Nanobody design against a MarR-type protein

The target is an HTH marR-type domain-containing protein from an unclassified Sphingorhabdus, and the sequence used may be just one domain of it.

Target sequence: MSRAAAASLGELNRGLAKIGLRHSDVSLLILVQANPRITQSDAGKLLDIQRANMVPLVSRLLELSLISKEPVDGRSQGLLLTSKGKKILKEAQAVVDHHEVKLLLSIPERLRPHLLPILHALWDSGRSKTG

Starting nanobody (VHH): QVKLQESGGGLVQPGGSLRLSCASSVPVLMMIRTGWYRQAPGKQRELVAGIRANGRTDYADSVKGRFTISRDDAKNTVFLQMNSLTTEDTAVYYCNALGFEGDEKVDYWGQGTQVTVSS

Predicted starting complex, target first:
Amino acid sequence: MSRAAAASLGELNRGLAKIGLRHSDVSLLILVQANPRITQSDAGKLLDIQRANMVPLVSRLLELSLISKEPVDGRSQGLLLTSKGKKILKEAQAVVDHHEVKLLLSIPERLRPHLLPILHALWDSGRSKTG
Amino acid sequence: QVKLQESGGGLVQPGGSLRLSCASSVPVLMMIRTGWYRQAPGKQRELVAGIRANGRTDYADSVKGRFTISRDDAKNTVFLQMNSLTTEDTAVYYCNALGFEGDEKVDYWGQGTQVTVSS
Repeated sequence: MSRAAAASLGELNRGLAKIGLRHSDVSLLILVQANPRITQSDAGKLLDIQRANMVPLVSRLLELSLISKEPVDGRSQGLLLTSKGKKILKEAQAVVDHHEVKLLLSIPERLRPHLLPILHALWDSGRSKTG
Repeated sequence: QVKLQESGGGLVQPGGSLRLSCASSVPVLMMIRTGWYRQAPGKQRELVAGIRANGRTDYADSVKGRFTISRDDAKNTVFLQMNSLTTEDTAVYYCNALGFEGDEKVDYWGQGTQVTVSS
């Protein structure tokens, strides 16, 4: 698991911090990009983030003008990326992509097909428990 | 830690111009707002100009039309262009930023730079 995974995630988080983001910010921005007008409740379910932790996350991204809200129907509001949010997400994706290339180059070729499935499993299991 | 460093202050004659700079150790566009306050001797600190995360600017009535706030996001720097200066503009000018530490809003302040308008 171990020290290698922790070191890799720490390096990614330091890269994201340079552009003012946390991994949870990026996760929500990615989800909103893929699912325009997703509600805060549905986003929380998909990210496995408790409602109490979703409130400050969404509020933060609204205050930074990375997302906006608009009515979906008479009772709910959906989330959209702003133009600033799209630009910032491209920068965040570049940080993630650069990190993934470095990881791939550090891994023997025969093991490389397994890297992303392993990281996804670890990321998914950690999100709900750290939230 | 967020650090703000002002520069560009000094002595200038009435009618002159100065440009203040505020370098931030973190991205300025990732602040809720950034801006400038000033404090003259014996007076309260007052807002001069601000720029918000969405780019909206605000100015004190006393400087509107003479001062312009702007930012360079690539350099993480906020500027205050001060034109048509009068002796009433003499003050210490402070850079301010409202940002996040975790989920909490926190104000950050620079140390200040002196602007003196005198003949």

The site spans target residues Lys18, Ile19, Pro56, Arg60, Glu63, Leu64, Lys84 and Ile88 in helices, and Gly20, Leu21, Arg22, Ser65 and Leu66 in loops. Numbering is sequential along each chain and follows no antibody scheme.

The effect of each edit is inferred from modelling, so structures and outcomes alike are computed, not measured. Every mutant is made from, and compared with, the best design so far, called the working design. Edited residues always belong to the binder.

Mutant 1. Phe100 to Asp changes a CDR3 residue that lies against target Arg60, Glu63 and Leu64. The mutant comes out far behind in the prediction, with no reliable pose. Asp probably fails to cover this patch, and it would bring a negative charge near Glu63.

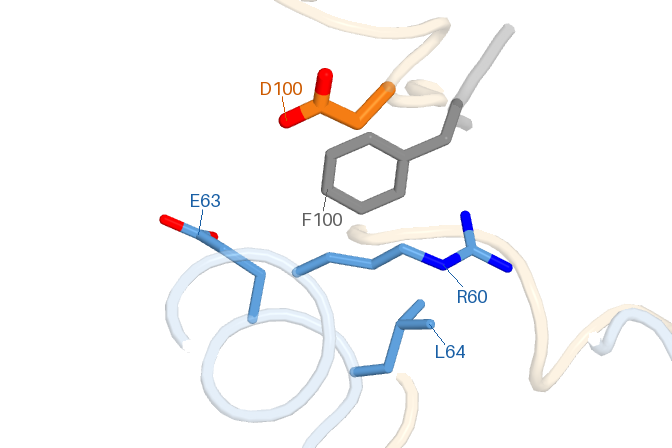
Phe100 to Asp overlaid by target Arg60, Glu63 and Leu64, with the old side chain gray, the new one orange and the target blue. In every panel, a dashed line is a polar contact in that particular model; the text counts only contacts that most of the models share.

Mutant 2. Phe100 to Trp puts a larger aromatic against the same three target residues. It ranks far lower, and the model cannot place it with confidence. Aromatic character alone seems insufficient, so the size and shape of the ring likely matter.

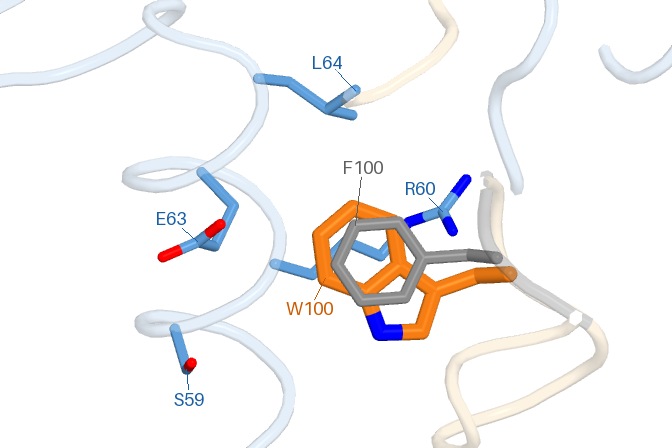
Phe100 to Trp with target Ser59, Arg60, Glu63 and Leu64.

Mutant 3. Gly102 to Trp and Asp103 to Tyr are both in CDR3. Gly102 grazes target Arg22 and Arg60, while Asp103 forms a salt bridge with Arg22 and rests on Pro56. The pair ranks lower and leaves the pose uncertain. Two bulky neighbours may crowd the loop, though their effects cannot be separated.

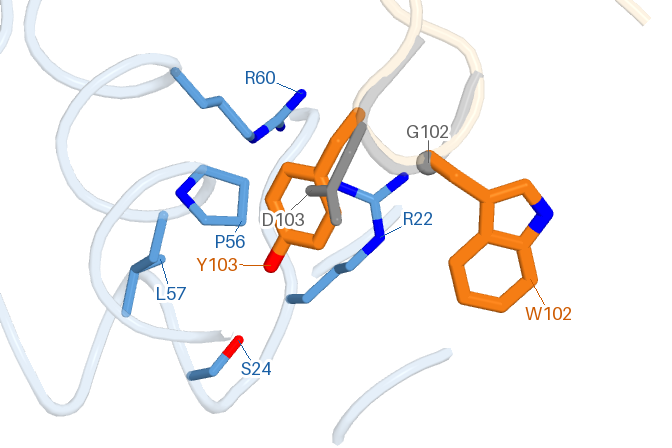
Gly102 to Trp and Asp103 to Tyr near target Arg22, Pro56 and Arg60.

Mutant 4. Thr57 to Ile alters a CDR2 position with no consistent target contact. This mutant comes out ahead in the prediction and becomes the working design. Ile57 also stays clear of the target, so contacts do not explain the gain.

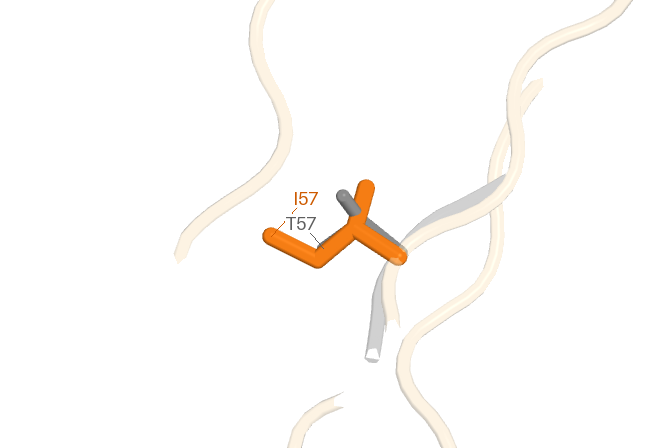
Thr57 to Ile, with no target residue near enough to draw.

Mutant 5. Arg52 to Lys keeps the positive charge at another CDR2 position without steady target contact. The ranking is essentially unchanged, and the working design keeps Arg52. Lys makes no lasting contact either, which fits a neutral swap.

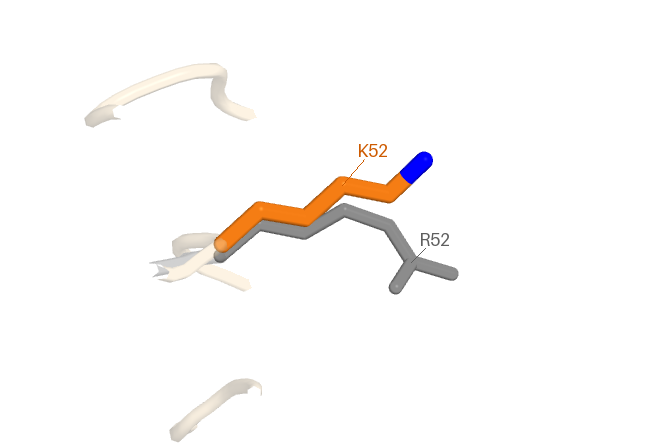
Arg52 to Lys, with no target residue in drawing range.

Mutant 6. Pro27 to Asp and Ile32 to Tyr in CDR1 come with Asn54 to Val in CDR2. Pro27 sits on target Ile19, Ile32 brushes Glu63 and Leu64, and Asn54 has a backbone hydrogen bond to Ser65. The combination ranks far lower. No dependable pose emerges, and a charge beside Ile19, a bulky ring at position 32 or branching at 54 could each contribute.

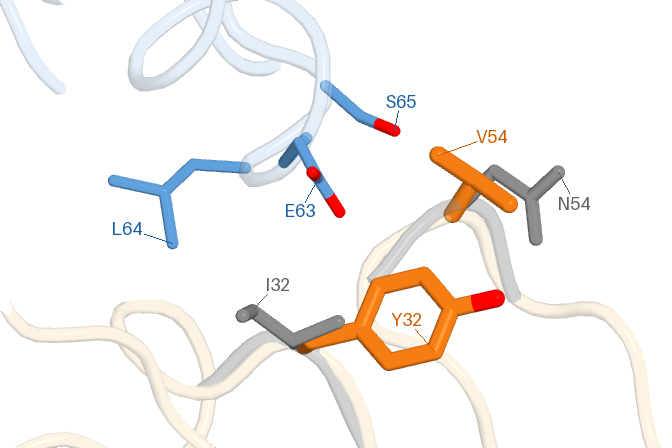
Asn54 to Val and Ile32 to Tyr overlaid by target Glu63, Leu64 and Ser65.

Mutant 7. Leu29 to Asn in CDR1 is paired with Asp103 to Tyr. Leu29 packs against target Lys84 and makes a backbone hydrogen bond to it, while Asp103 meets Arg22 and Pro56. The prediction puts the mutant about level, and neither edit is kept. Asn29 retains the hydrogen bond but loses the packing. Tyr103 gives up the salt bridge and lies against Pro56, Leu57 and Arg60, so its broader contact may offset the losses.

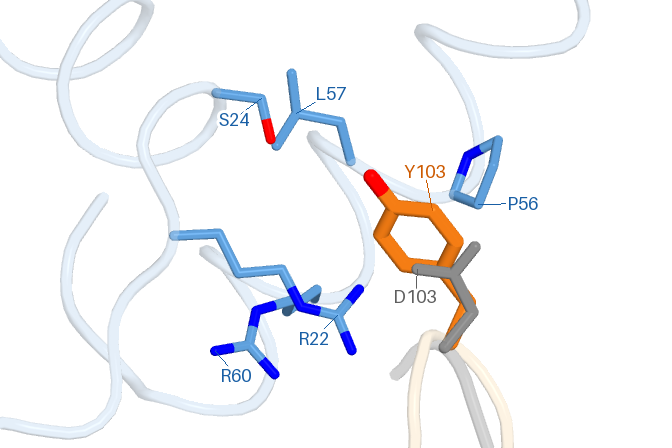
Asp103 to Tyr with target Arg22, Pro56, Leu57 and Arg60.

Mutant 8. Ile32 to Tyr accompanies Phe100 to Leu. Ile32 lightly contacts target Glu63 and Leu64, which Phe100 covers along with Arg60. The mutant falls far behind in the prediction and has no trustworthy pose. Leu may be a poor substitute for the flat ring, but Tyr32 could equally be responsible.

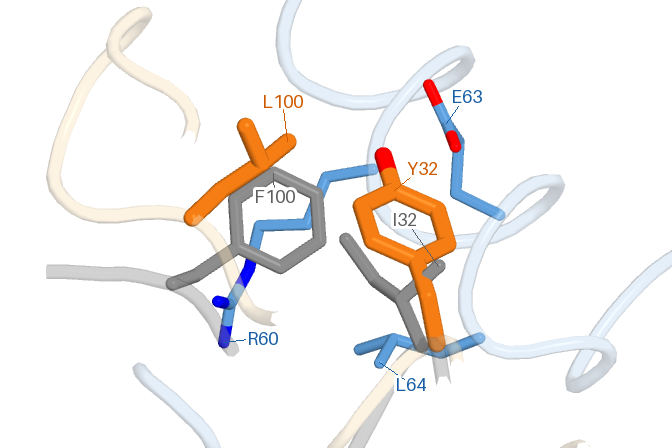
Phe100 to Leu and Ile32 to Tyr overlaid by target Arg60, Glu63 and Leu64.

Mutant 9. The edits are Leu29 to His, Ile32 to Leu and, in CDR3, Lys105 to Arg. Leu29 contacts target Lys84, Ile32 skims Glu63 and Leu64, and Lys105 packs against Glu63 and forms a salt bridge with it. The mutant ranks much lower. The nanobody docks differently, with Leu32 on target Leu46 and no steady contact from His29 or Arg105. Together these edits appear to undermine the original fit, although two are conservative.

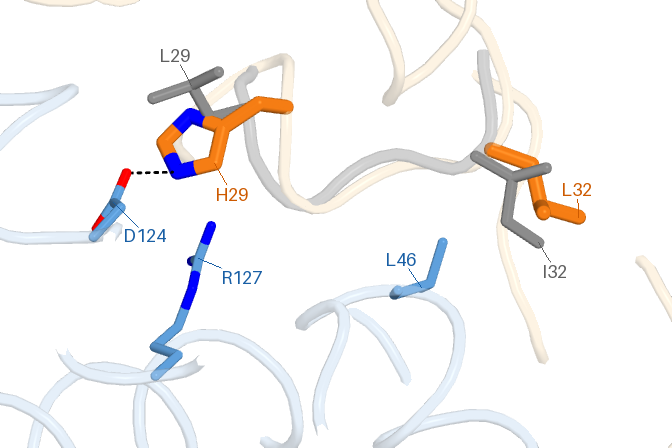
An overlay of Leu29 to His and Ile32 to Leu with target Leu46, Asp124 and Arg127.

Mutant 10. Met31 to Phe in CDR1 joins Asp103 to Gly. Met31 only just reaches target Leu64, and Asp103 contacts Arg22 and Pro56. This pair comes out far behind in the prediction, without a settled pose. Gly removes the salt bridge and, unlike Tyr, offers no packing in return. Phe31 may also be too bulky.

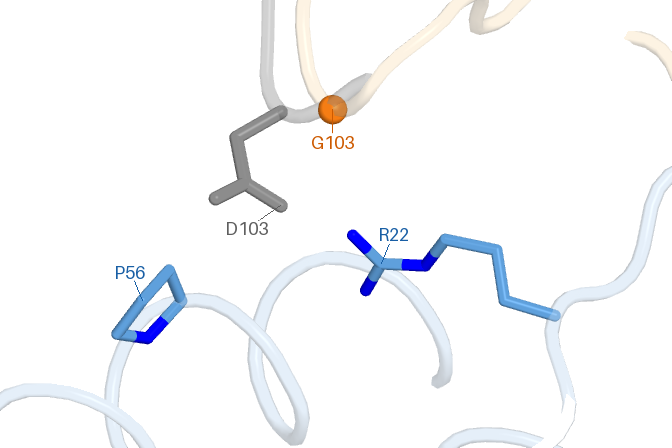
Asp103 to Gly with target Arg22 and Pro56.

Mutant 11. Ile32 to Tyr is combined with Gly102 to Ser. The old residues make only glancing contacts, Ile32 with target Glu63 and Leu64, and Gly102 with Arg22 and Arg60. The mutant ranks far lower, and its placement is uncertain. All three mutants containing Tyr32 fare this way, suggesting limited room there, though it is never tested alone. The CDR3 loop may also rely on glycine's flexibility.

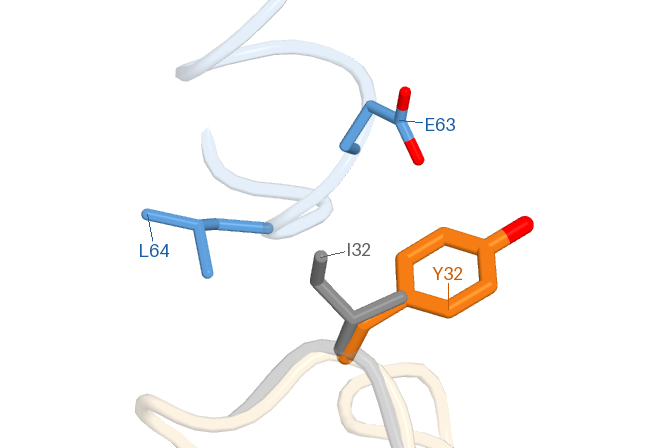
Ile32 to Tyr overlaid by target Glu63 and Leu64.

Mutant 12. Pro27 to Thr replaces the ring that rests on target Ile19. It comes out behind in the prediction. Thr27 hardly reaches Ile19, and binder Ala53 loses its backbone hydrogen bond to target Lys84. Proline probably supplies both a nonpolar contact and a loop shape that helps seat the nanobody.

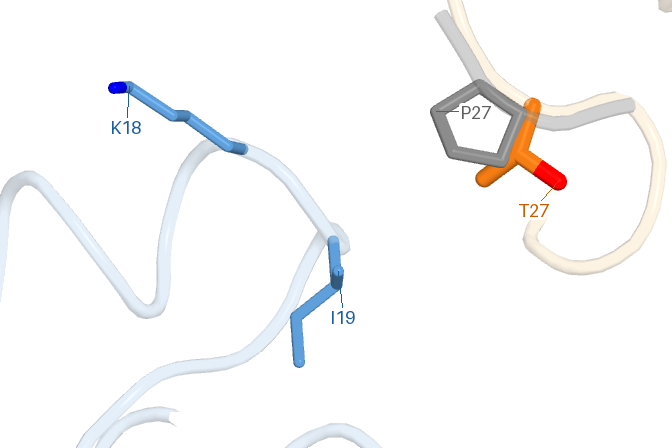
Pro27 to Thr with target Lys18 and Ile19.

Mutant 13. Leu29 to Ile comes with Ala53 to Ser in CDR2. Both old residues have backbone hydrogen bonds to target Lys84, with Leu29 also packing against Lys84 and Ala53 against Leu64. The mutant ranks higher, and both edits enter the working design. All those contacts persist, and Ser53 adds hydrogen bonds to target Ser65 and the backbone of Glu63. A small hydroxyl that satisfies nearby polar groups is a plausible reason, but Ile29 may share the credit.

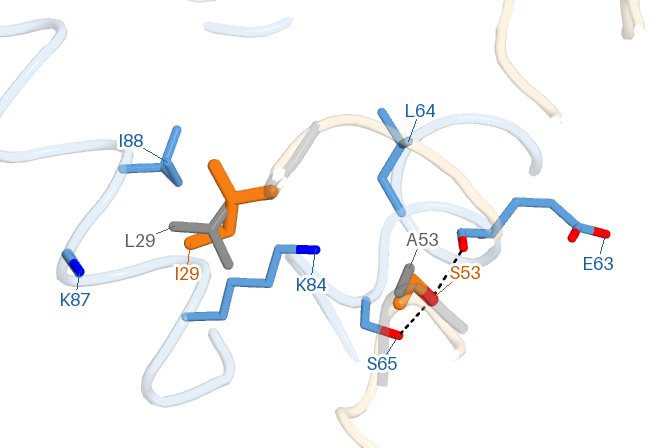
Ala53 to Ser and Leu29 to Ile with target Glu63, Leu64, Ser65 and Lys84.

Mutant 14. Ile32 to Val, Ser53 to Asp and Asp103 to Gln are made together. Ile32 now packs against target Glu63, Ser53 contacts Glu63, Leu64, Ser65 and Lys84, and Asp103 meets Arg22 and Pro56. The prediction leaves this mutant far behind. Val32 still reaches Glu63, and Gln103 keeps Pro56 but loses the Arg22 salt bridge. Asp53 holds on to Ser65 and gains a salt bridge with Lys84, but gives up the Leu64 packing and the backbone bonds involving Glu63 and Lys84. Binder Asn54 also loses its bond to Ser65. The new charge pair apparently cannot make up for these losses.

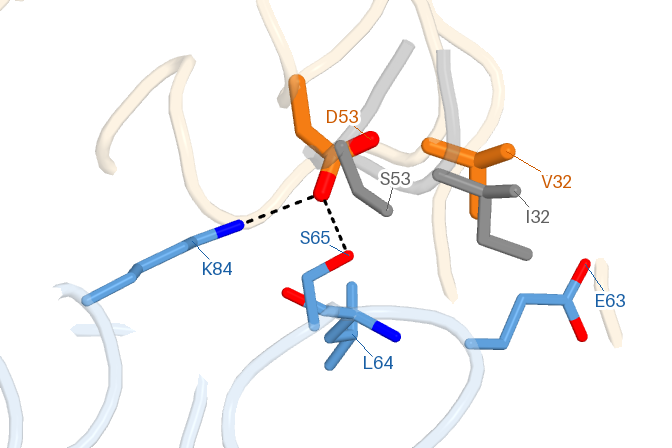
Ser53 to Asp and Ile32 to Val with target Glu63, Leu64, Ser65 and Lys84.

Mutant 15. Thr34 to Ile in CDR1 comes with Asn54 to Asp and Gly55 to Asp in CDR2. Of the old residues, only Asn54 steadily contacts the target, through its backbone hydrogen bond to Ser65. The mutant comes out ahead in the prediction, and all three edits are carried forward. Asp54 keeps that bond, Ile34 and Asp55 add no steady contact, and binder Lys105 stops packing against target Glu63 while keeping its salt bridge. The contacts do not account for the gain, though added negative charge might suit this lysine- and arginine-rich site.

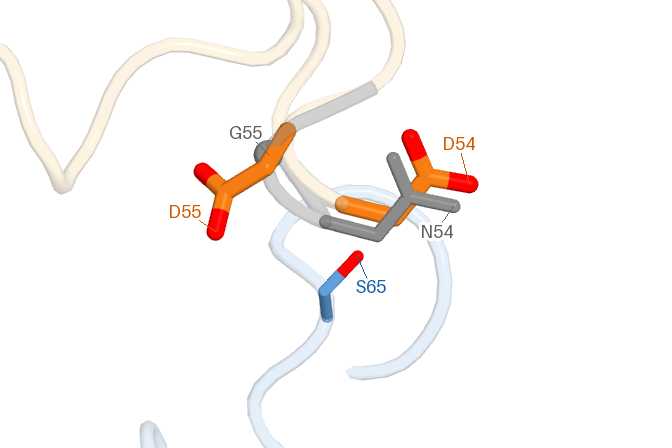
Asn54 to Asp and Gly55 to Asp with target Ser65.

Mutant 16. Met30 to Ile in CDR1 is paired with Phe100 to Val. Met30 nestles against target Leu21, Leu66 and Ile88, and Phe100 covers Arg60, Glu63 and Leu64. The mutant ranks far lower, and the model finds no convincing pose. Shorter, branched side chains probably fill these two patches poorly, but the share due to Ile30 is unknown.

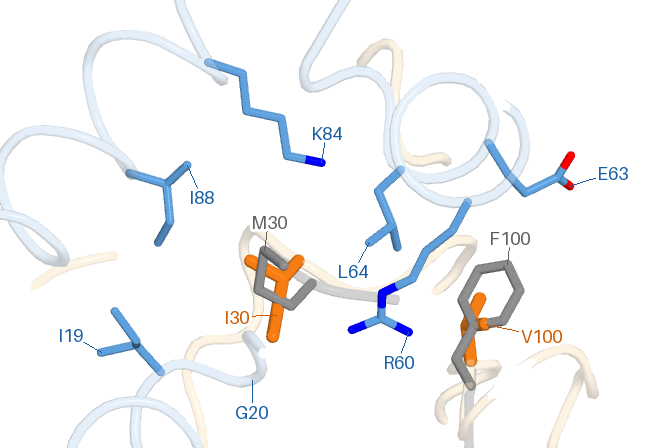
Met30 to Ile and Phe100 to Val with target Ile19, Arg60, Glu63, Leu64 and Ile88.

Mutant 17. Ile32 to Leu accompanies Ser53 to Phe. Ile32 lies against target Glu63, and Ser53 sits on Leu64 amid hydrogen bonds to Glu63, Ser65 and Lys84. The pair comes out far behind in the prediction, with its pose unresolved. Phe lacks the hydroxyl and is likely too large for this spot. Leu32, also present in mutant 9, may contribute.

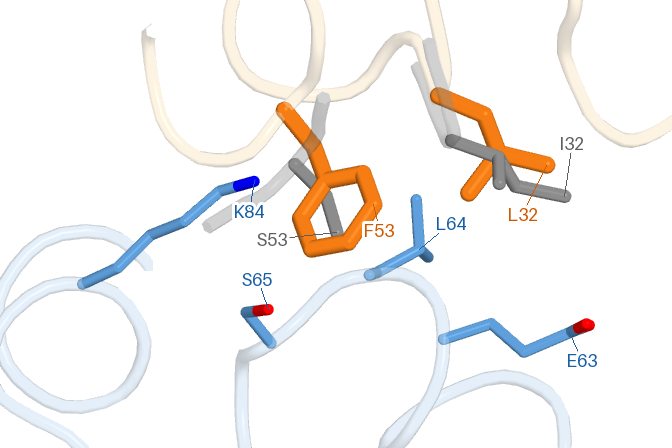
Ser53 to Phe and Ile32 to Leu with target Glu63, Leu64, Ser65 and Lys84.

The best design overall is mutant 15, which carries Leu29 to Ile, Thr34 to Ile, Ala53 to Ser, Asn54 to Asp, Gly55 to Asp and Thr57 to Ile. It ranks far higher than the start, although its predicted interface is only moderately confident.

Final sequence: QVKLQESGGGLVQPGGSLRLSCASSVPVIMMIRIGWYRQAPGKQRELVAGIRSDDRIDYADSVKGRFTISRDDAKNTVFLQMNSLTTEDTAVYYCNALGFEGDEKVDYWGQGTQVTVSS

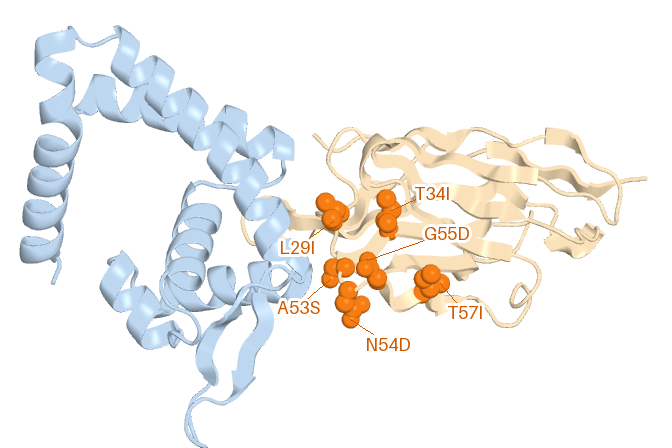
The final complex, with the target pale blue, the binder pale orange and side chains that differ from the start as orange spheres.

Against this target, the predictions favor nonpolar contacts bordered by hydrogen bonds and salt bridges. The clearest preference is for Phe at binder position 100, over target Arg60, Glu63 and Leu64. In CDR1 they favor Pro27 on target Lys18 and Ile19, and the best design also has Ile29 on Lys84, Met30 on Leu21, Leu66 and Ile88, and Ile32 on Glu63. Position 53 appears to need a small side chain, with Ser able to bond to target Ser65 and the Glu63 backbone.

In CDR3, the best design uses Gly102 for a backbone hydrogen bond to target Arg60, and Asp103 and Lys105 for salt bridges with Arg22 and Glu63. Tyr103 is tolerated in one combination, so packing may substitute for charge there. Ile57 and the combined Ile34, Asp54 and Asp55 are also favored, without clear support from contacts. The predictions argue against replacing Phe100 or Pro27 and, less firmly because those edits come in groups, against changing Ile32 or Gly102 or putting bulk or charge at position 53.